Client: Which surface does this nanobody cover on its target, methylated-DNA--[protein]-cysteine S-methyltransferase?

Target sequence: MALTEFQQLVYEKTQEIPRGMVSTYKEIAAAIGRPKAVRAVGSALNKNPTPIAVPCHRVVRSDLSLGGFSKGVEMKKRLLESEGVIIVGNRVKARVYRF

Starting nanobody: QVQLQESGGGLVQAGGSLRLSCAASERDVYIPAMGWFRQGPGKEREFAAAIKGVRGTTYYADSVKGRFTISRDNDKNTVYLQMNSLKPDDTAVYYCAAQIFYDRDGYVDPSKYNYWGQGTQVTVSS

This is the structural model for those sequences.
Amino acid sequence: MALTEFQQLVYEKTQEIPRGMVSTYKEIAAAIGRPKAVRAVGSALNKNPTPIAVPCHRVVRSDLSLGGFSKGVEMKKRLLESEGVIIVGNRVKARVYRF
Amino acid sequence: QVQLQESGGGLVQAGGSLRLSCAASERDVYIPAMGWFRQGPGKEREFAAAIKGVRGTTYYADSVKGRFTISRDNDKNTVYLQMNSLKPDDTAVYYCAAQIFYDRDGYVDPSKYNYWGQGTQVTVSS
Repeated sequence: MALTEFQQLVYEKTQEIPRGMVSTYKEIAAAIGRPKAVRAVGSALNKNPTPIAVPCHRVVRSDLSLGGFSKGVEMKKRLLESEGVIIVGNRVKARVYRF
Repeated sequence: QVQLQESGGGLVQAGGSLRLSCAASERDVYIPAMGWFRQGPGKEREFAAAIKGVRGTTYYADSVKGRFTISRDNDKNTVYLQMNSLKPDDTAVYYCAAQIFYDRDGYVDPSKYNYWGQGTQVTVSS
């Protein structure tokens, strides 16, 4: 199945997030010109067929809580920590990458 | 894994045209960049053209600029290279390549491409 244009835009922006940083579903929605589509961004990232290549683990909620991840929250936490991101409890301690 | 299949190579007289195609087997993988590299006799592999992003920004080596046109059908993960005004110096094996890990400025560097086709021979006779 081919990716939709919306999925392609979401994955393109997600790839811009540097290793060691995070961004938010809201920031991605705004960056692709669809600021009201925050839930749809989350759905597209949950369907990501190539996680490490499209680093959906670097996308968190606006309150810096980890949110969901297709391979489980523990794996998301481990991936972020391996990139140098500090996590206390269920929250990332980092500035949000702005596009 | 992405598998790339080139087609469209062959023998053509100088001044002629060929159109190369390269299809990625996986349609559900986002591929931020696809490109063409070429290796002539006794030469190192060199960048020819690339296309990046959903909007399809194109890049060309100076040696092919104005004669070659790269395009992509994102729905099919297929890239094309229209080669016009061909010269004997264009004789090479042409390789399709795909970059699946983002690199902002790495589109000319073959080490930044993750998957490669087997190559298709283009021979331009005088």

Consultant: It covers the target's helical stretch from Gln8 to Glu16 and a neighbouring loop around Thr50 and Ala53. All structures and binding effects here are computer predictions, with no laboratory measurement behind them. Numbering is sequential along each chain, rather than by an antibody scheme. Each step makes substitutions in the binder and is compared with the parent sequence, the best design so far.

Client: What happens with tyrosine 30 to threonine and glycine 53 to tyrosine?

Consultant: In CDR1, Tyr30 lies against the target's Gln8, Tyr11, Glu12 and Gln15, hydrogen bonding to Glu12, which Gly53 in CDR2 just grazes. The modelled interface deteriorates sharply, leaving no reliable pose. Losing a broad ring and crowding the helix could each contribute.

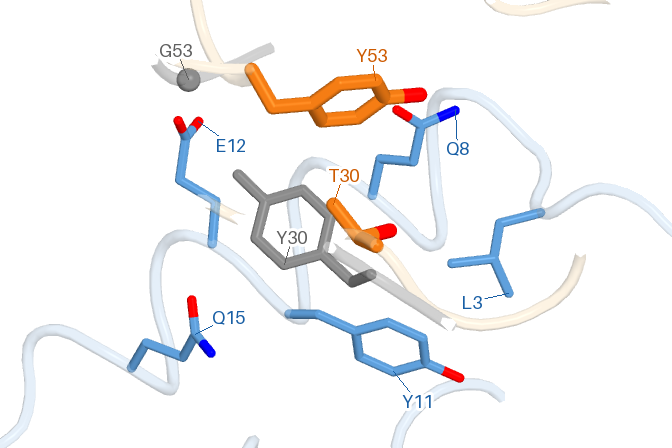
Tyrosine 30 to threonine and glycine 53 to tyrosine, overlaid on the parent's pose near target Gln8, Tyr11, Glu12 and Gln15, with old side chains gray, new ones orange and target residues blue. Throughout, dashed lines are the polar contacts of just the one model drawn; a bond that most other predictions lack is treated as absent in the text.

Client: And tyrosine 30 to histidine with tyrosine 102 to lysine?

Consultant: Tyr30 spans the helix as before, while Tyr102 in CDR3 rests on the target's Gln15 and Glu16. The modelled interface deteriorates. His30 touches the target's Tyr11, Glu12 and Val54 and hydrogen bonds to Gln15, but loses Gln8 and the bond to Glu12. Lys102 keeps Gln15 and forms a salt bridge with Glu16, which may not make up for those losses.

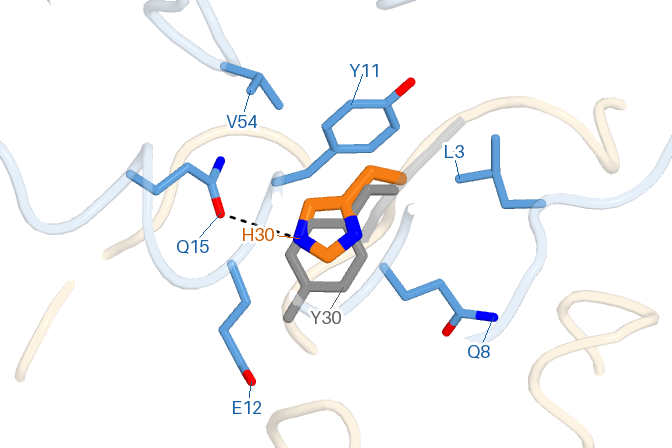
Tyrosine 30 to histidine, with target Gln8, Tyr11, Glu12, Gln15 and Val54.

Client: What about aspartate 28 to asparagine with tyrosine 102 to arginine?

Consultant: Asp28 in CDR1 skims the target's Met1, Leu3 and Pro49, and Tyr102 meets its Gln15 and Glu16. Here the modelled interface improves, giving a new parent sequence. Both replacements keep those contacts, and binder Arg27 gains a backbone-to-backbone hydrogen bond with target Leu3. Both also make the binder more positive, which may suit the acidic helix, though their effects cannot be separated.

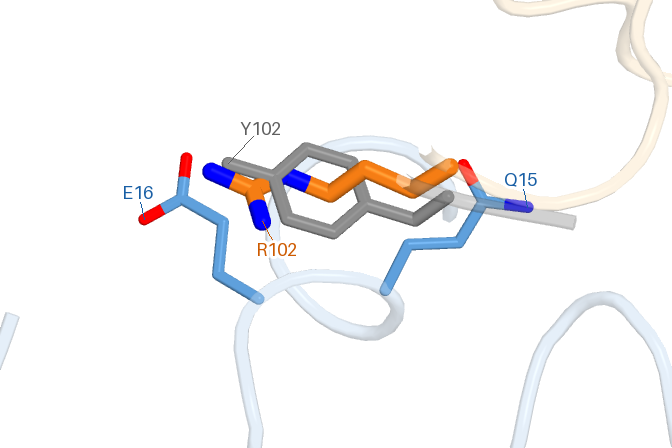
Tyrosine 102 to arginine, beside target Gln15 and Glu16.

Client: How do valine 54 to phenylalanine and phenylalanine 101 to leucine fare?

Consultant: The binder's Val54, in CDR2, nestles against target Gln8, Leu9 and Glu12, its backbone hydrogen bonding to Glu12. Phe101 in CDR3 contacts target Ala53. The modelled interface deteriorates severely, and the binder's placement becomes uncertain. A ring may be too large for valine's space, although the leucine could contribute.

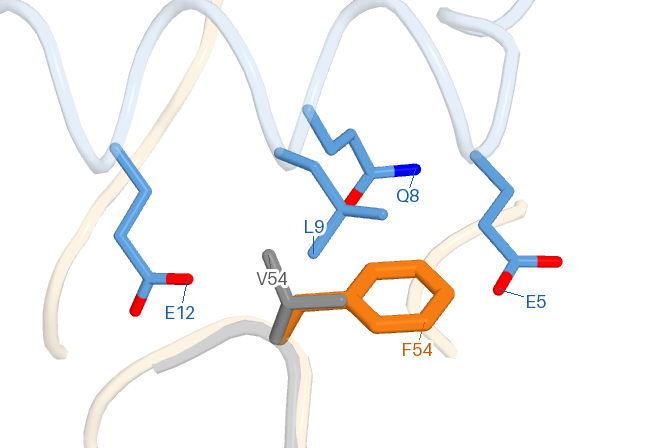
Valine 54 to phenylalanine, near target Glu5, Gln8, Leu9 and Glu12.

Client: What does isoleucine 31 to leucine do?

Consultant: Ile31 sits in CDR1 without lasting target contact. The modelled interface improves, so leucine joins the parent sequence. Leu31 has no stable contact either, leaving the gain unexplained; its different branching might help the loop settle.

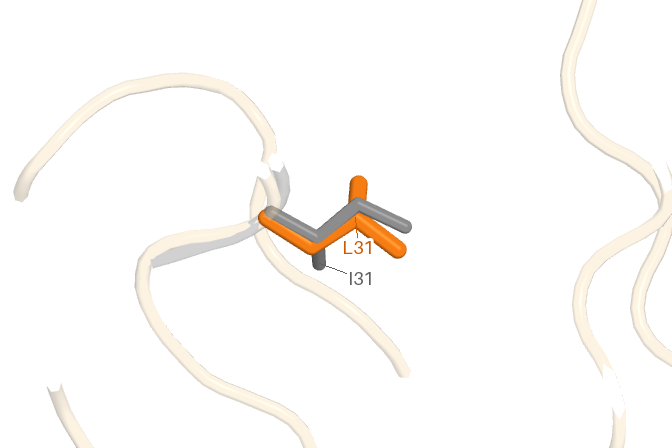
Isoleucine 31 to leucine, with no target residue close enough to draw.

Client: And serine 111 to glutamate?

Consultant: Ser111 in CDR3 has no consistent partner on the target. The modelled interface is essentially unchanged, and serine stays. Glu111 finds no partner either, so its charge is probably too distant to matter.

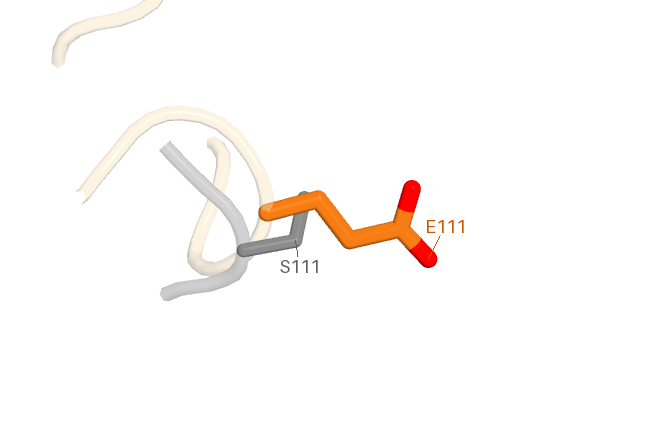
Serine 111 to glutamate, with no target residue in drawing range.

Client: What follows from isoleucine 100 to leucine with arginine 102 to threonine?

Consultant: Ile100 in CDR3 touches target Ala53 and hydrogen bonds through its backbone to Gln15, while Arg102 lies along Gln15 and Glu16. With this pair, the modelled interface deteriorates. Leu100 preserves both interactions, but Thr102 reaches only Gln15, suggesting that length matters at 102.

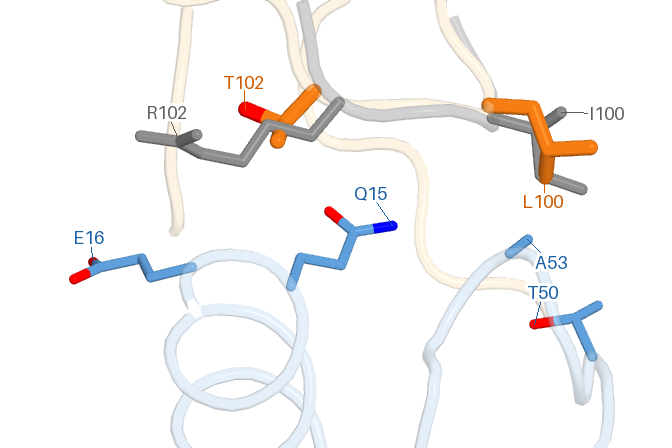
Isoleucine 100 to leucine and arginine 102 to threonine, with target Gln15, Glu16, Thr50 and Ala53.

Client: Suppose we take phenylalanine 101 to leucine and arginine 102 to alanine?

Consultant: Phe101 leans on the target's Ala53, and Arg102 on its Gln15 and Glu16. The modelled interface deteriorates relative to the parent sequence. Leu101 retains Ala53, whereas Ala102 keeps only Gln15. Losing Glu16 is again a plausible cause, though the missing aromatic ring may also count.

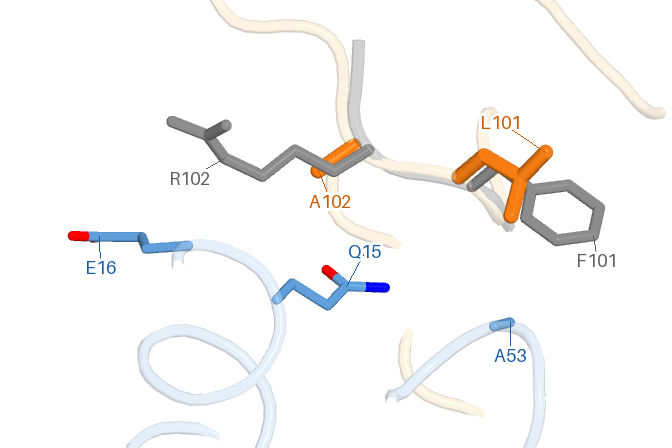
Phenylalanine 101 to leucine and arginine 102 to alanine, with target Gln15, Glu16 and Ala53.

Client: How about glycine 53 to threonine with valine 54 to lysine?

Consultant: Gly53 brushes target Glu12, and the binder's Val54 fits against Gln8, Leu9 and Glu12. The modelled interface deteriorates drastically, with no dependable arrangement of the two chains. Lysine might seem suited to nearby glutamates, but both substitutions add bulk where CDR2 probably has little room.

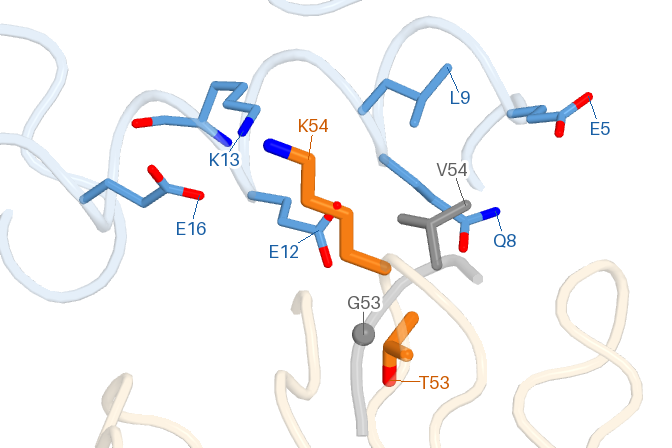
Glycine 53 to threonine and valine 54 to lysine, overlaid on the parent's pose near target Glu5, Gln8, Leu9, Glu12, Lys13 and Glu16.

Client: What is the effect of proline 110 to glutamate?

Consultant: Pro110 in CDR3 makes no sustained target contact. This leaves the modelled interface about the same, and proline is kept. Glu110 also stays clear of the target, and proline's rigidity appears dispensable here.

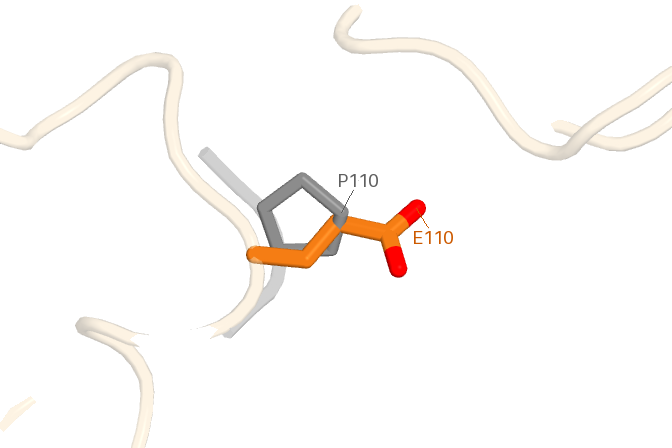
Proline 110 to glutamate, with no target residue near enough to show.

Client: And glycine 53 to phenylalanine together with arginine 102 to histidine?

Consultant: Gly53 lightly touches the target's Glu12, while Arg102 covers its Gln15 and Glu16. The modelled interface deteriorates greatly, and no trustworthy pose emerges. Crowding at 53 is a suspect, but histidine is also shorter than arginine and mostly uncharged.

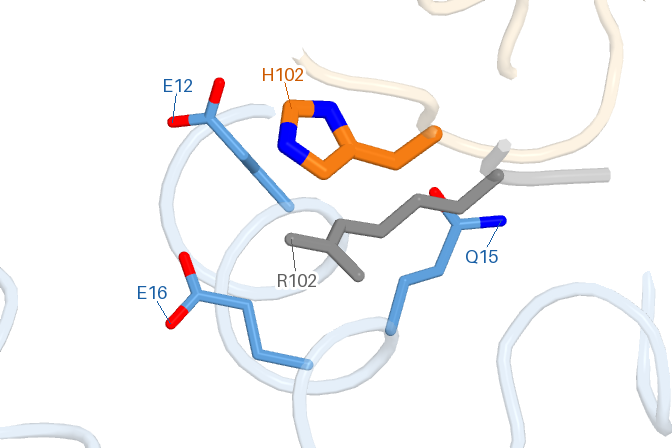
Arginine 102 to histidine, near target Glu12, Gln15 and Glu16.

Client: What comes of valine 29 to isoleucine with arginine 102 to tyrosine?

Consultant: Val29 in CDR1 rests on target Thr50, and Arg102 on Gln15 and Glu16. Overall the modelled interface holds steady, so the parent sequence stands. Both replacements keep those partners. Binder Pro32 gains contact with target Gln15, while binder Arg27 loses its backbone bond to Leu3, perhaps an even trade. Reach may matter more than charge at 102.

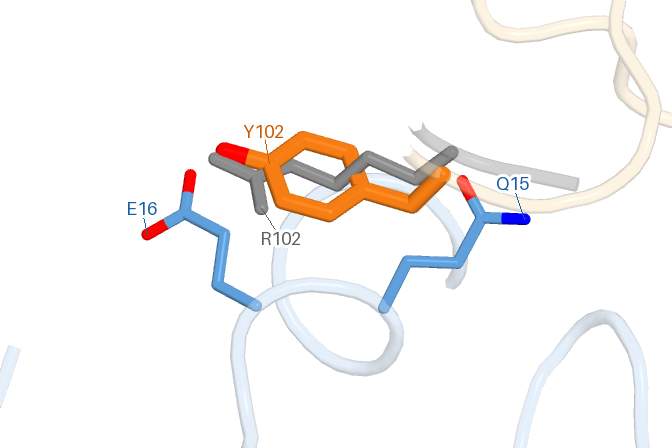
Arginine 102 to tyrosine, beside target Gln15 and Glu16.

Client: Where do asparagine 28 to valine and tyrosine 30 to leucine lead?

Consultant: Asn28 only skims the target's Met1, Leu3 and Pro49, while Tyr30 spans the helix and hydrogen bonds to its Glu12. The modelled interface deteriorates steeply, and the pose is unresolved. Leucine lacks tyrosine's flat ring and hydroxyl, a likely cost, though valine's share is unknown.

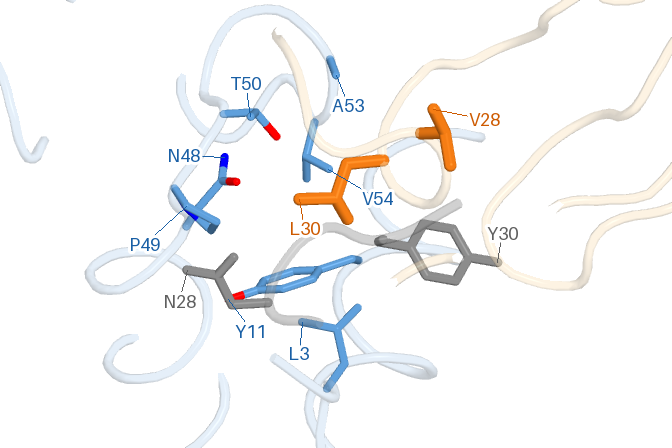
Asparagine 28 to valine and tyrosine 30 to leucine, with target Leu3, Tyr11, Pro49, Thr50 and Val54.

Client: What about glycine 53 to phenylalanine alone?

Consultant: Gly53 makes only glancing contact with target Glu12. The modelled interface deteriorates dramatically, with no credible pose, so this substitution is disruptive by itself. Since the tyrosine and threonine variants fare similarly, the position probably needs glycine's small size or backbone freedom.

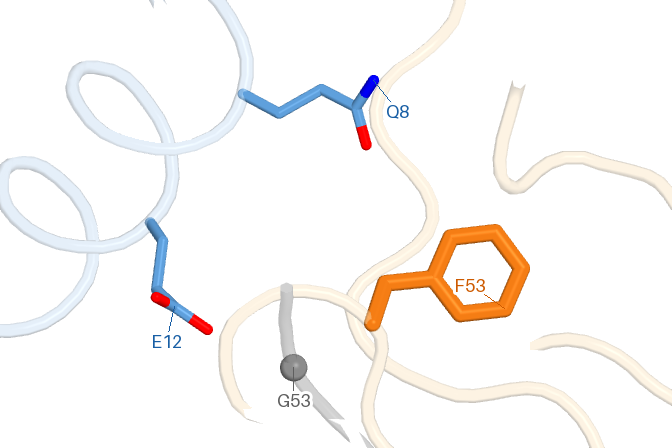
Glycine 53 to phenylalanine, overlaid on the parent's pose near target Gln8 and Glu12.

Client: And valine 29 to tryptophan with aspartate 103 to serine?

Consultant: Val29 touches target Thr50, and Asp103 in CDR3 has no regular target contact. The modelled interface improves, and both enter the parent sequence. Trp29 covers the target's Pro49 as well as Thr50, while Ser103 remains out of contact. Binder Asn28 now settles against Pro49 and Ile100 against Thr50, although Arg27 loses target Ala2 and its bond to Leu3. A broad ring against proline plausibly helps, but so might removing a negative charge.

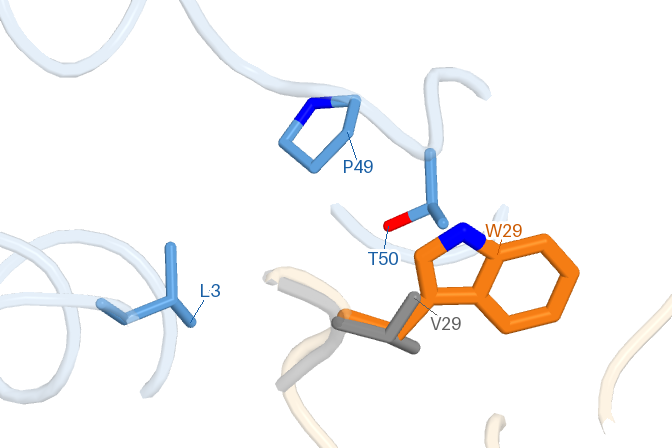
Valine 29 to tryptophan, with target Leu3, Pro49 and Thr50.

Client: How does tryptophan 29 to glutamate with arginine 102 to tyrosine turn out?

Consultant: Trp29 lies over the target's Pro49 and Thr50, and Arg102 along its Gln15 and Glu16. The modelled interface deteriorates heavily. Glu29 retains only Thr50, and Tyr102 only Gln15. Because tyrosine is tolerated at 102 alongside Ile29, the likelier cause is a charged group replacing a hydrophobic one at 29.

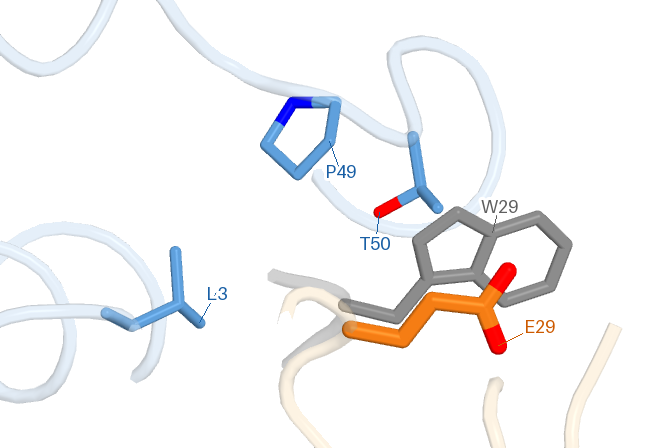
Tryptophan 29 to glutamate, with target Leu3, Pro49 and Thr50.

Client: What happens with asparagine 28 to serine and phenylalanine 101 to alanine?

Consultant: Asn28 sits against the target's Pro49, and Phe101 against its Ala53. In this step the modelled interface deteriorates. Ser28 merely brushes target Met1, Leu3 and Pro49, and Ala101 scarcely reaches Gln15 and Ala53. Both smaller side chains probably leave gaps.

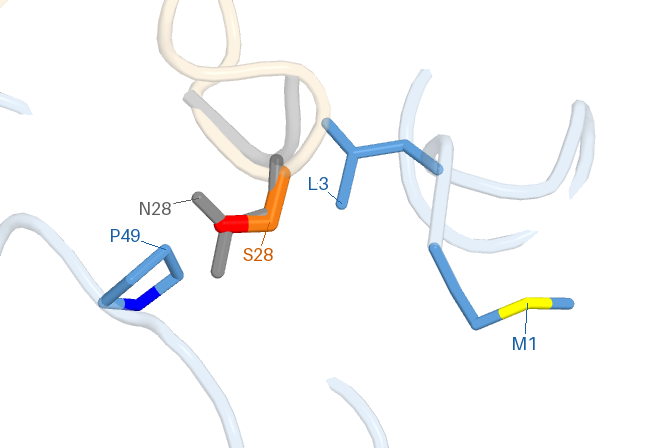
Asparagine 28 to serine, with target Met1, Leu3 and Pro49.

Client: Which design is best overall?

Consultant: The one carrying Asn28, Trp29, Leu31, Arg102 and Ser103. Its modelled interface improves greatly on the start, and its pose is predicted with confidence.

Final nanobody: QVQLQESGGGLVQAGGSLRLSCAASERNWYLPAMGWFRQGPGKEREFAAAIKGVRGTTYYADSVKGRFTISRDNDKNTVYLQMNSLKPDDTAVYYCAAQIFRSRDGYVDPSKYNYWGQGTQVTVSS

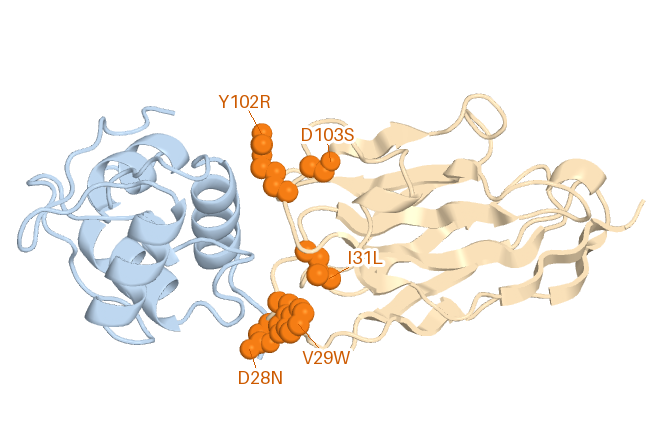
The final complex, with the target pale blue, the binder pale orange and side chains that differ from the start as orange spheres.

Client: So what does this target want from a binder?

Consultant: Against the target's helix, the predictions favor binder Tyr30, with its ring spanning Gln8 to Gln15 and its hydrogen bond to Glu12. They also favor a compact CDR2, with Gly53 beside Val54, and a side chain at 102 long enough to reach Glu16, such as arginine. Against the target's loop, they favor a large hydrophobic residue at 29 over Pro49 and Thr50, supported by Asn28, Ile100 and Phe101, with Ile100's backbone also bonding to target Gln15. Leucine is preferred at binder position 31, while 110 and 111 tolerate glutamate.

The clearest thing to avoid is bulk at binder position 53. The predictions also argue against enlarging 54, replacing Tyr30, placing an acid at 29 or shortening 101 or 102, though those lessons rest on paired substitutions.